# Designing a minibinder against an Enterobacteriaceae immunity protein

The target is an Immunity protein 63 domain-containing protein from Enterobacteriaceae, possibly just one domain of it. Its binding site is a mostly helical surface, with hydrophobic and aromatic side chains flanked by charged ones.

Target sequence: MLTNINDLQKQVDMLVAKIDFPAQSIILHTSPVGDGTPYISFENGKYNYICSERGYEFSRKVTSSIDELLYWIIYDFVHAVAVDYETL

Starting binder, 69 residues: NRKRERRRRRLRILRAQLKIFKRFAKKIEEEYEQTDEDSEDAELLKILLTVFDDLIEDIEKQIEEAEKQ

In silico complex, binder last:
Amino acid sequence: MLTNINDLQKQVDMLVAKIDFPAQSIILHTSPVGDGTPYISFENGKYNYICSERGYEFSRKVTSSIDELLYWIIYDFVHAVAVDYETL
Amino acid sequence: NRKRERRRRRLRILRAQLKIFKRFAKKIEEEYEQTDEDSEDAELLKILLTVFDDLIEDIEKQIEEAEKQ
């Protein structure tokens, strides 16, 4: 189980590189951003993928699987990039 | 009719997203076919394929629903 955000960031970077999106990257957060952007916490052998807005937590997904966490991160990233293509 | 205009715009967005996701999914599938299935790269490609498969399925369902409205 990865408990170091830098090691998780490395795995995410490898996934993003394989998609070959132009000029796009993901920066992982370990504290609330406050605008709905997810952040990650490591607690009791589990990953938490948490969305909050102005101090209010409105989504929390929990897993012990690194593959499931990576799926959530990449899913949200790909969806957001596709929206940006519409605005071009 | 504003409802008809919103439906058409949503369908245009969904169809554009579908084309993009299918293009990337095809490229990832081709790379996976060339990759040693026991490698770390193959594990990463499986995650990506699952993401794109699920996004494509979700978009296709949304298109079907929007076309029925």

Every structure and outcome here comes from computation, not from experiment.

Initially, binder helix 1 stretches from target E86 past V78 to I19 and D20, while helix 2 covers target L15, K18, Y71 and Y75. Each round mutates the parent, meaning the best design so far, and is compared with it.

Round 1. What do Q17M and F21A do in helix 1? Result: Predicted affinity is about the same, and the parent stays. Methionine extends position 17 from target A82 to Y75, V78 and H79, while alanine at 21 loses A82 and only grazes V78. The binder shifts, and the gains may offset the losses.

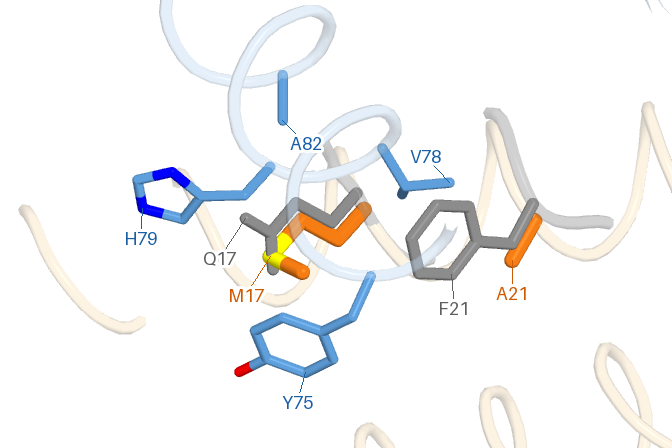
Q17M and F21A near target Y75, V78, H79 and A82, with the old binder overlaid on the new pose, old side chains gray, new ones orange and target residues blue. The close-ups each come from a single predicted structure, whose polar contacts are dashed; a bond that most other predictions lack is treated as absent in the text.

Round 2. How does V51F fare in helix 2? Result: It comes out far behind in the prediction and is dropped. Valine lies against target Y71, I74 and Y75; phenylalanine trades Y75 for L70. The binder moves and its I20 leaves target Y85, suggesting that the ring is awkward to accommodate.

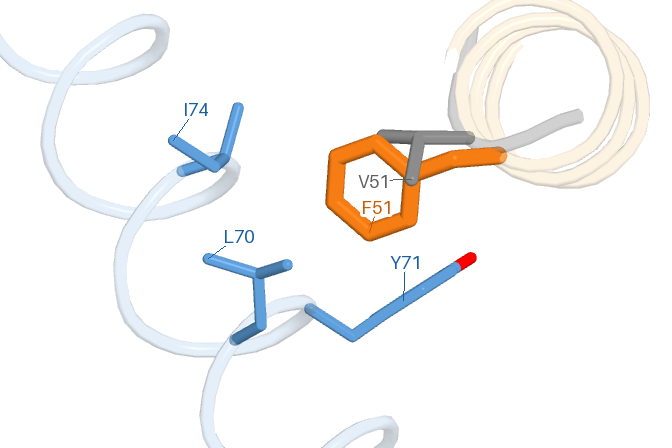
V51F with target L70, Y71 and I74, the old binder overlaid on the new pose.

Round 3. What happens with A16I and Q34K in helix 1, plus V51I? Result: Predicted affinity is higher, making this the new parent. Where alanine had no steady contact, I16 reaches target A82, Y85 and E86. Position 51 keeps target Y71 and exchanges I74 and Y75 for D67 and L70, while 34 stays off the interface. In the shifted pose, binder R9 and R12 meet target E86, and I13 meets target V83. The larger hydrophobic side chains plausibly help, but no mutation is tested alone.

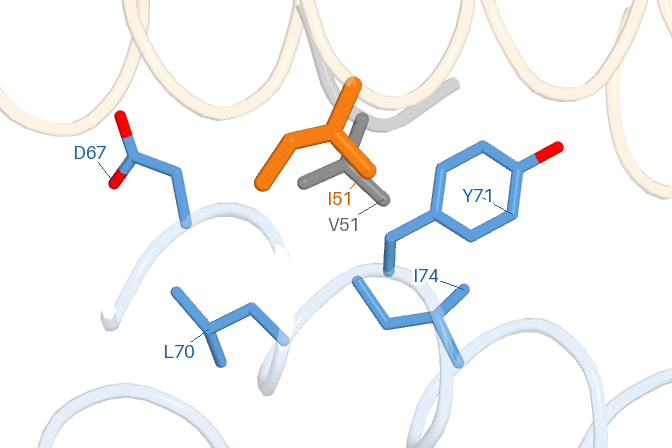
V51I with target D67, L70, Y71 and I74, shown in the new pose.

Round 4. What about I51L and L55V, both in helix 2? Result: The pair underperforms badly in silico and is discarded. Leucine at 51 keeps target Y71 but loses D67 and L70, and the shorter valine at 55 loses target I74. Shape and reach seem to matter beyond hydrophobicity, though either mutation could be responsible.

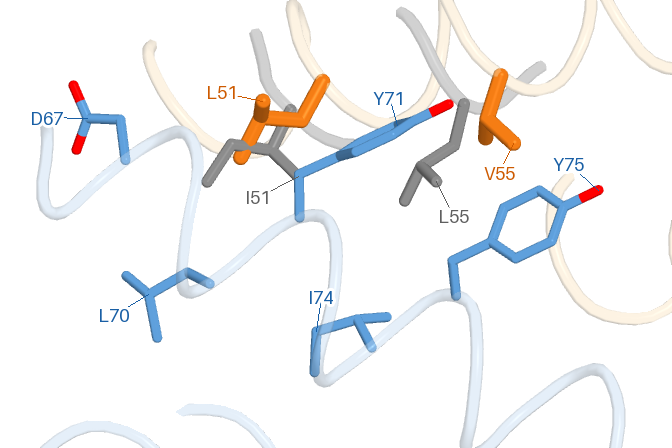
I51L and L55V beside target D67, L70, Y71, I74 and Y75.

Round 5. How does helix 1 respond to Q17I and I20H? Result: Predicted affinity is much lower, so the parent stands. In the parent, Q17 touches target V78 and H79, and I20 touches V78 and V81. The variant cannot be placed reliably, leaving its contacts unknown. A polar histidine facing those valines is one possible cause.

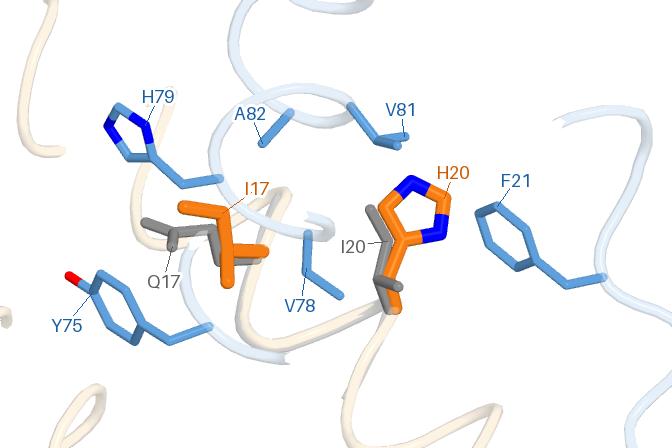
Q17I and I20H laid onto the parent's pose, near target V78, H79, V81 and A82.

Round 6. What does I13F change in helix 1? Result: The variant falls far behind in the prediction and is set aside. Isoleucine rests against target V83 and E86, which phenylalanine only brushes. The pose shifts, and binder R9 loses its salt bridge to target E86. A compact branched side chain probably fits here better than a flat ring.

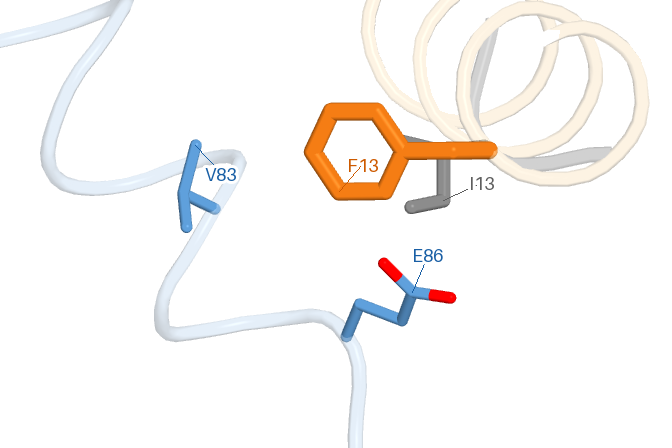
I13F with target V83 and E86, shown in the new pose.

Round 7. What comes of combining R12M, L44F and I59F? Result: Predicted affinity is lower, and none is kept. Uncharged methionine loses the salt bridge from position 12 to target E86. On helix 2, F44 adds target L15 and K18 to Q11 and M14, while position 59 switches from target Y75 to H79. The binder shifts and R9 also lets go of target E86. Lost charge pairing may contribute, but the effects are entangled.

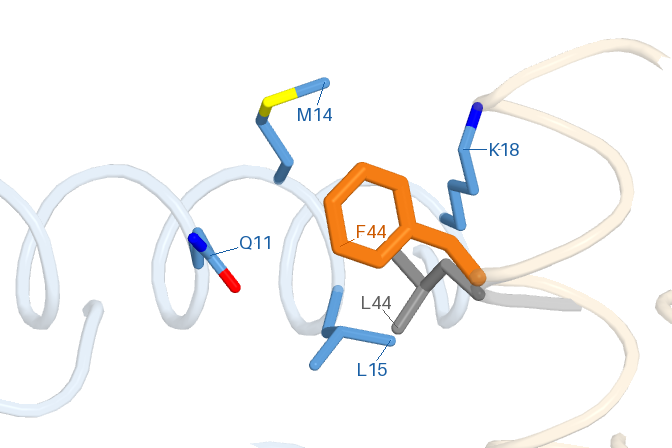
L44F with target Q11, M14, L15 and K18, shown in the new pose.

Round 8. What if L44F comes with F24Q and D58V? Result: The prediction is roughly level, and the parent remains. Position 24 gives up target I19 and V78 but hydrogen bonds to the backbone of target D20. Binder F44 again spreads onto target L15 and K18, and 58 stays marginal. The pose shifts and binder R9 loses target E86 again, so that salt bridge appears dispensable or compensated here.

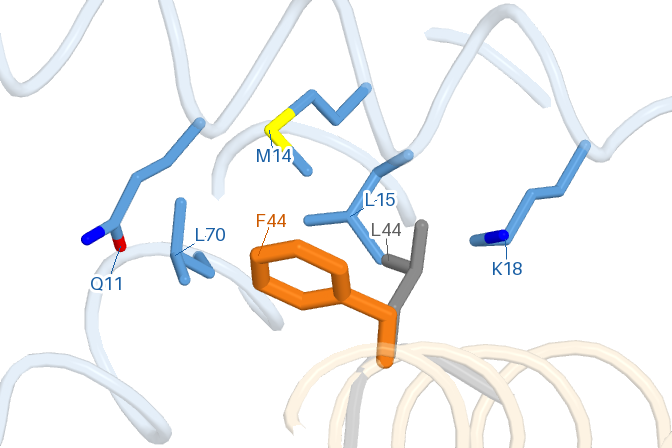
L44F with target Q11, M14, L15, K18 and L70, shown in the new pose.

Round 9. How does F24L alone compare? Result: It outperforms the parent in silico and is carried forward. This helix 1 position keeps target I19 and F21 and swaps V78 for P22, while binder I20 loses target V81. Leucine may follow the contour of the target's loop better than a rigid ring does.

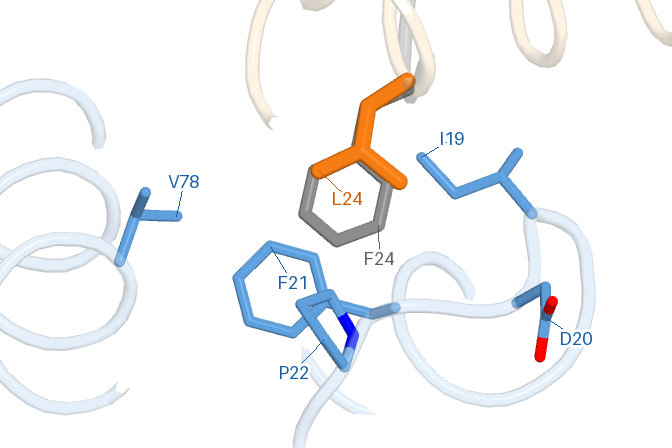
F24L among target I19, D20, F21, P22 and V78.

Round 10. What is the effect of F52I in helix 2? Result: Predicted affinity is essentially unchanged, and F52 stays. Phenylalanine sits against target I74, which isoleucine hardly reaches. New contacts elsewhere, including a salt bridge from binder E40 to target K10, may make up the difference.

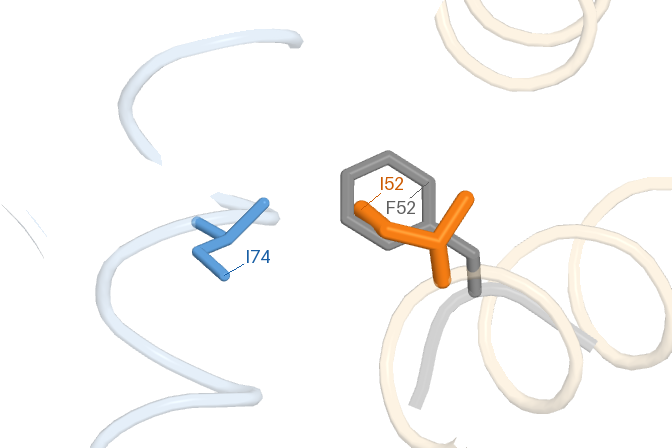
F52I next to target I74.

Round 11. And L44V, earlier in the same helix? Result: It about ties in silico and is not adopted. Valine touches target Q11 and M14 just as leucine does, suggesting that a shorter hydrophobic side chain is enough here.

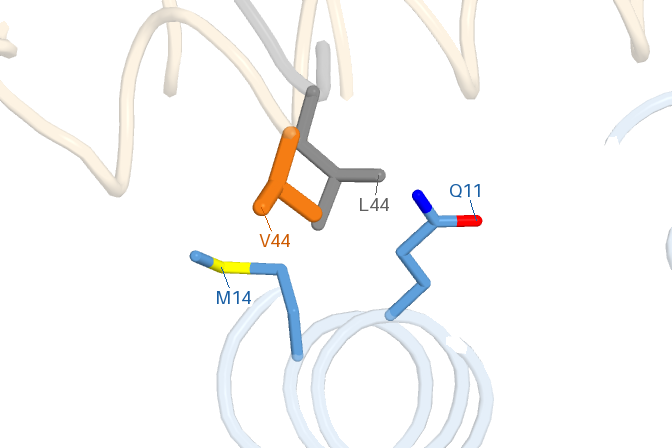
L44V beside target Q11 and M14.

Round 12. What happens when I51F joins L44V? Result: Predicted affinity is far lower, and the parent is retained. Position 51 keeps target Y71 but trades L70 for E68, while 44 leaves target Q11 and M14 and merely skims D67 and L70. Because L44V alone is neutral, the phenylalanine is the likely cause, echoing round 2.

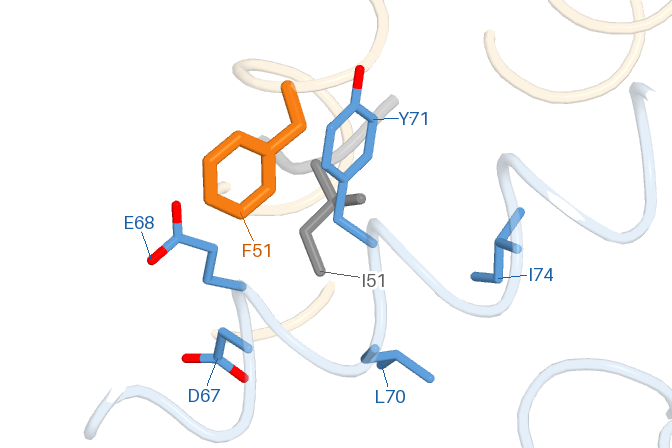
I51F among target D67, E68, L70, Y71 and I74.

Round 13. Where do I20M, I28V and I51V lead? Result: The design lands far behind in the prediction and is dropped. Position 20 moves from target V78 to A82 and Y85, while 28 keeps target I19. Valine at 51 returns to target Y71, I74 and Y75, and binder R9 and R12 lose packing against target E86. This resembles the starting pose, so the combination may undo the repositioning of round 3.

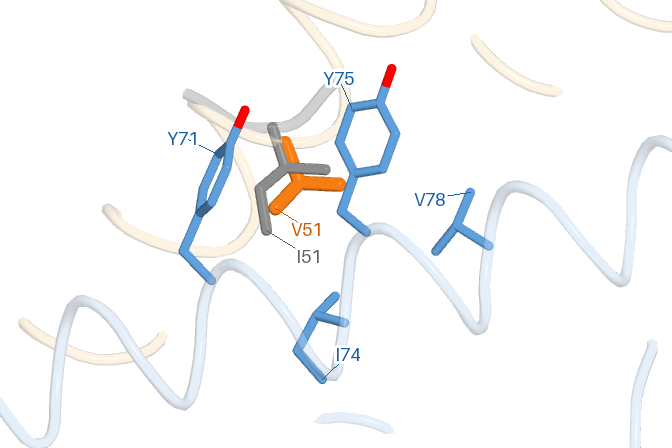
I51V with target Y71, I74, Y75 and V78, shown in the new pose.

Round 14. What does adding a hydroxyl through F52Y do? Result: The variant strongly underperforms in silico and is rejected. Both rings touch target I74, so the contacts do not explain the drop. One possibility is the cost of burying a polar group in hydrophobic surroundings.

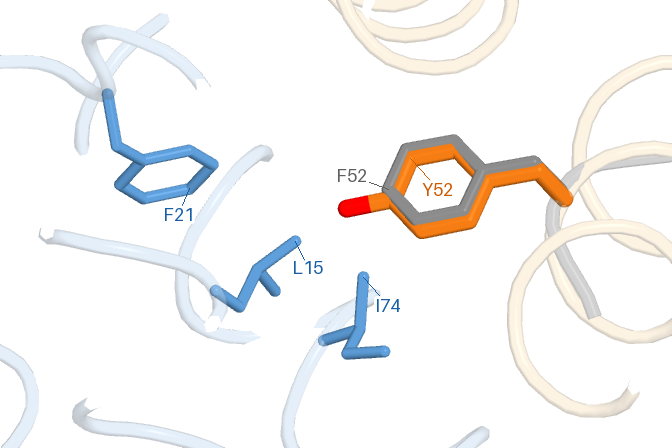
F52Y near target L15, F21 and I74.

Round 15. How do I28V, L44V and L48F perform together? Result: Predicted affinity is much lower, leaving the parent in place. Position 28 keeps target I19, 44 swaps target M14 for L15, and 48, in helix 2, moves from target L15 to I19 and I74. Binder Q17 loses target V78, and binder I59 loses target Y75. Shortening two side chains while enlarging another may disturb the packing, but no single cause is established.

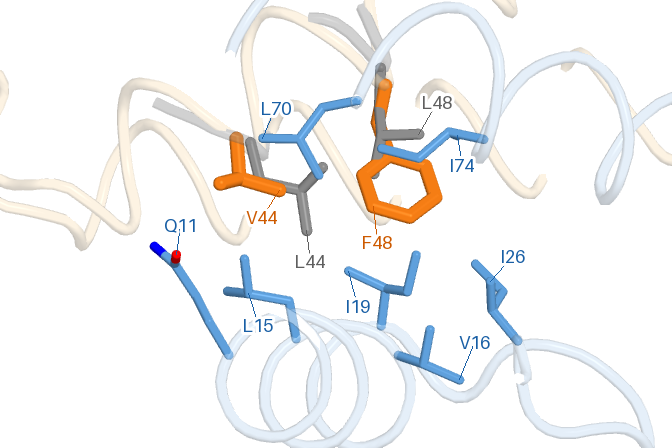
L48F and L44V with target Q11, L15, I19, L70 and I74.

Round 16. What about L48F paired with L55I? Result: The pair comes out ahead in the prediction and becomes the parent. Here F48 keeps target L15 and adds Q11, L70 and I74, spanning the target's helices. I55 preserves leucine's contacts with target Y71, I74 and Y75, and binder I28 gains target L15. The ring plausibly fills spare room, although L55I may contribute and round 15 shows that L48F does not guarantee a gain.

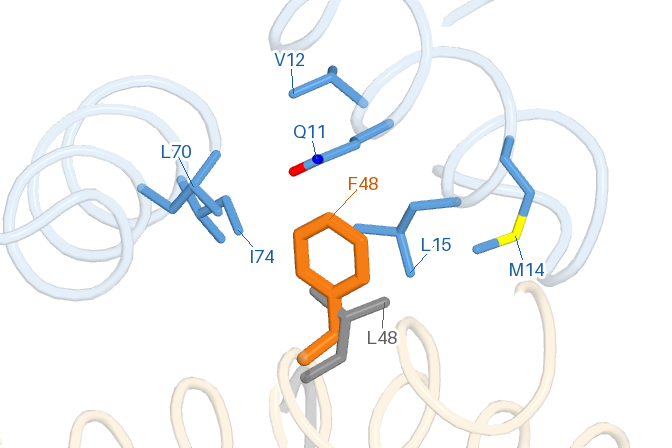
L48F among target Q11, V12, M14, L15, L70 and I74.

The best design is that of round 16, carrying A16I, F24L, Q34K, L48F, V51I and L55I. Its predicted affinity is far higher than the starting binder's, and its interface is modelled with confidence.

Final sequence: NRKRERRRRRLRILRIQLKIFKRLAKKIEEEYEKTDEDSEDAELLKIFLTIFDDIIEDIEKQIEEAEKQ

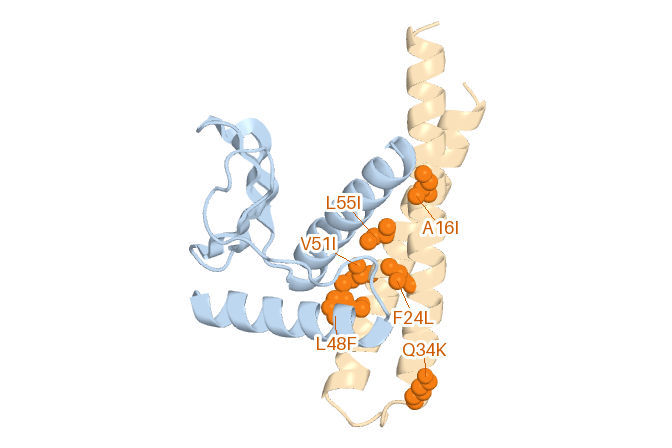
The whole final complex, with the target pale blue, the binder pale orange and side chains that differ from the start as orange spheres.

So what does this target want from a binder? The predictions favor two helices with closely fitted hydrophobic faces. On helix 1, that means isoleucines at 13 and 16 against target A82, V83, Y85 and E86, with I20 and F21 covering target V78. They also favor leucine at 24 against target I19, F21 and P22, and the best design keeps I28 on target L15 and I19. Salt bridges flank this core, from binder R9 and R12 to target E86 and from binder D41 to target K18.

On helix 2, the favored combination puts phenylalanine at 48 between target L15, L70 and I74, with isoleucines at 51 and 55 around target Y71. Position 52 appears to need a nonpolar side chain, either phenylalanine or isoleucine, while 44 accepts leucine or valine.

The predictions argue against phenylalanine at binder positions 13 and 51, and tyrosine at 52. They also disfavor the tested combinations that replace R12 or I20, or put valine at 28 or 55, though none of those mutations is isolated.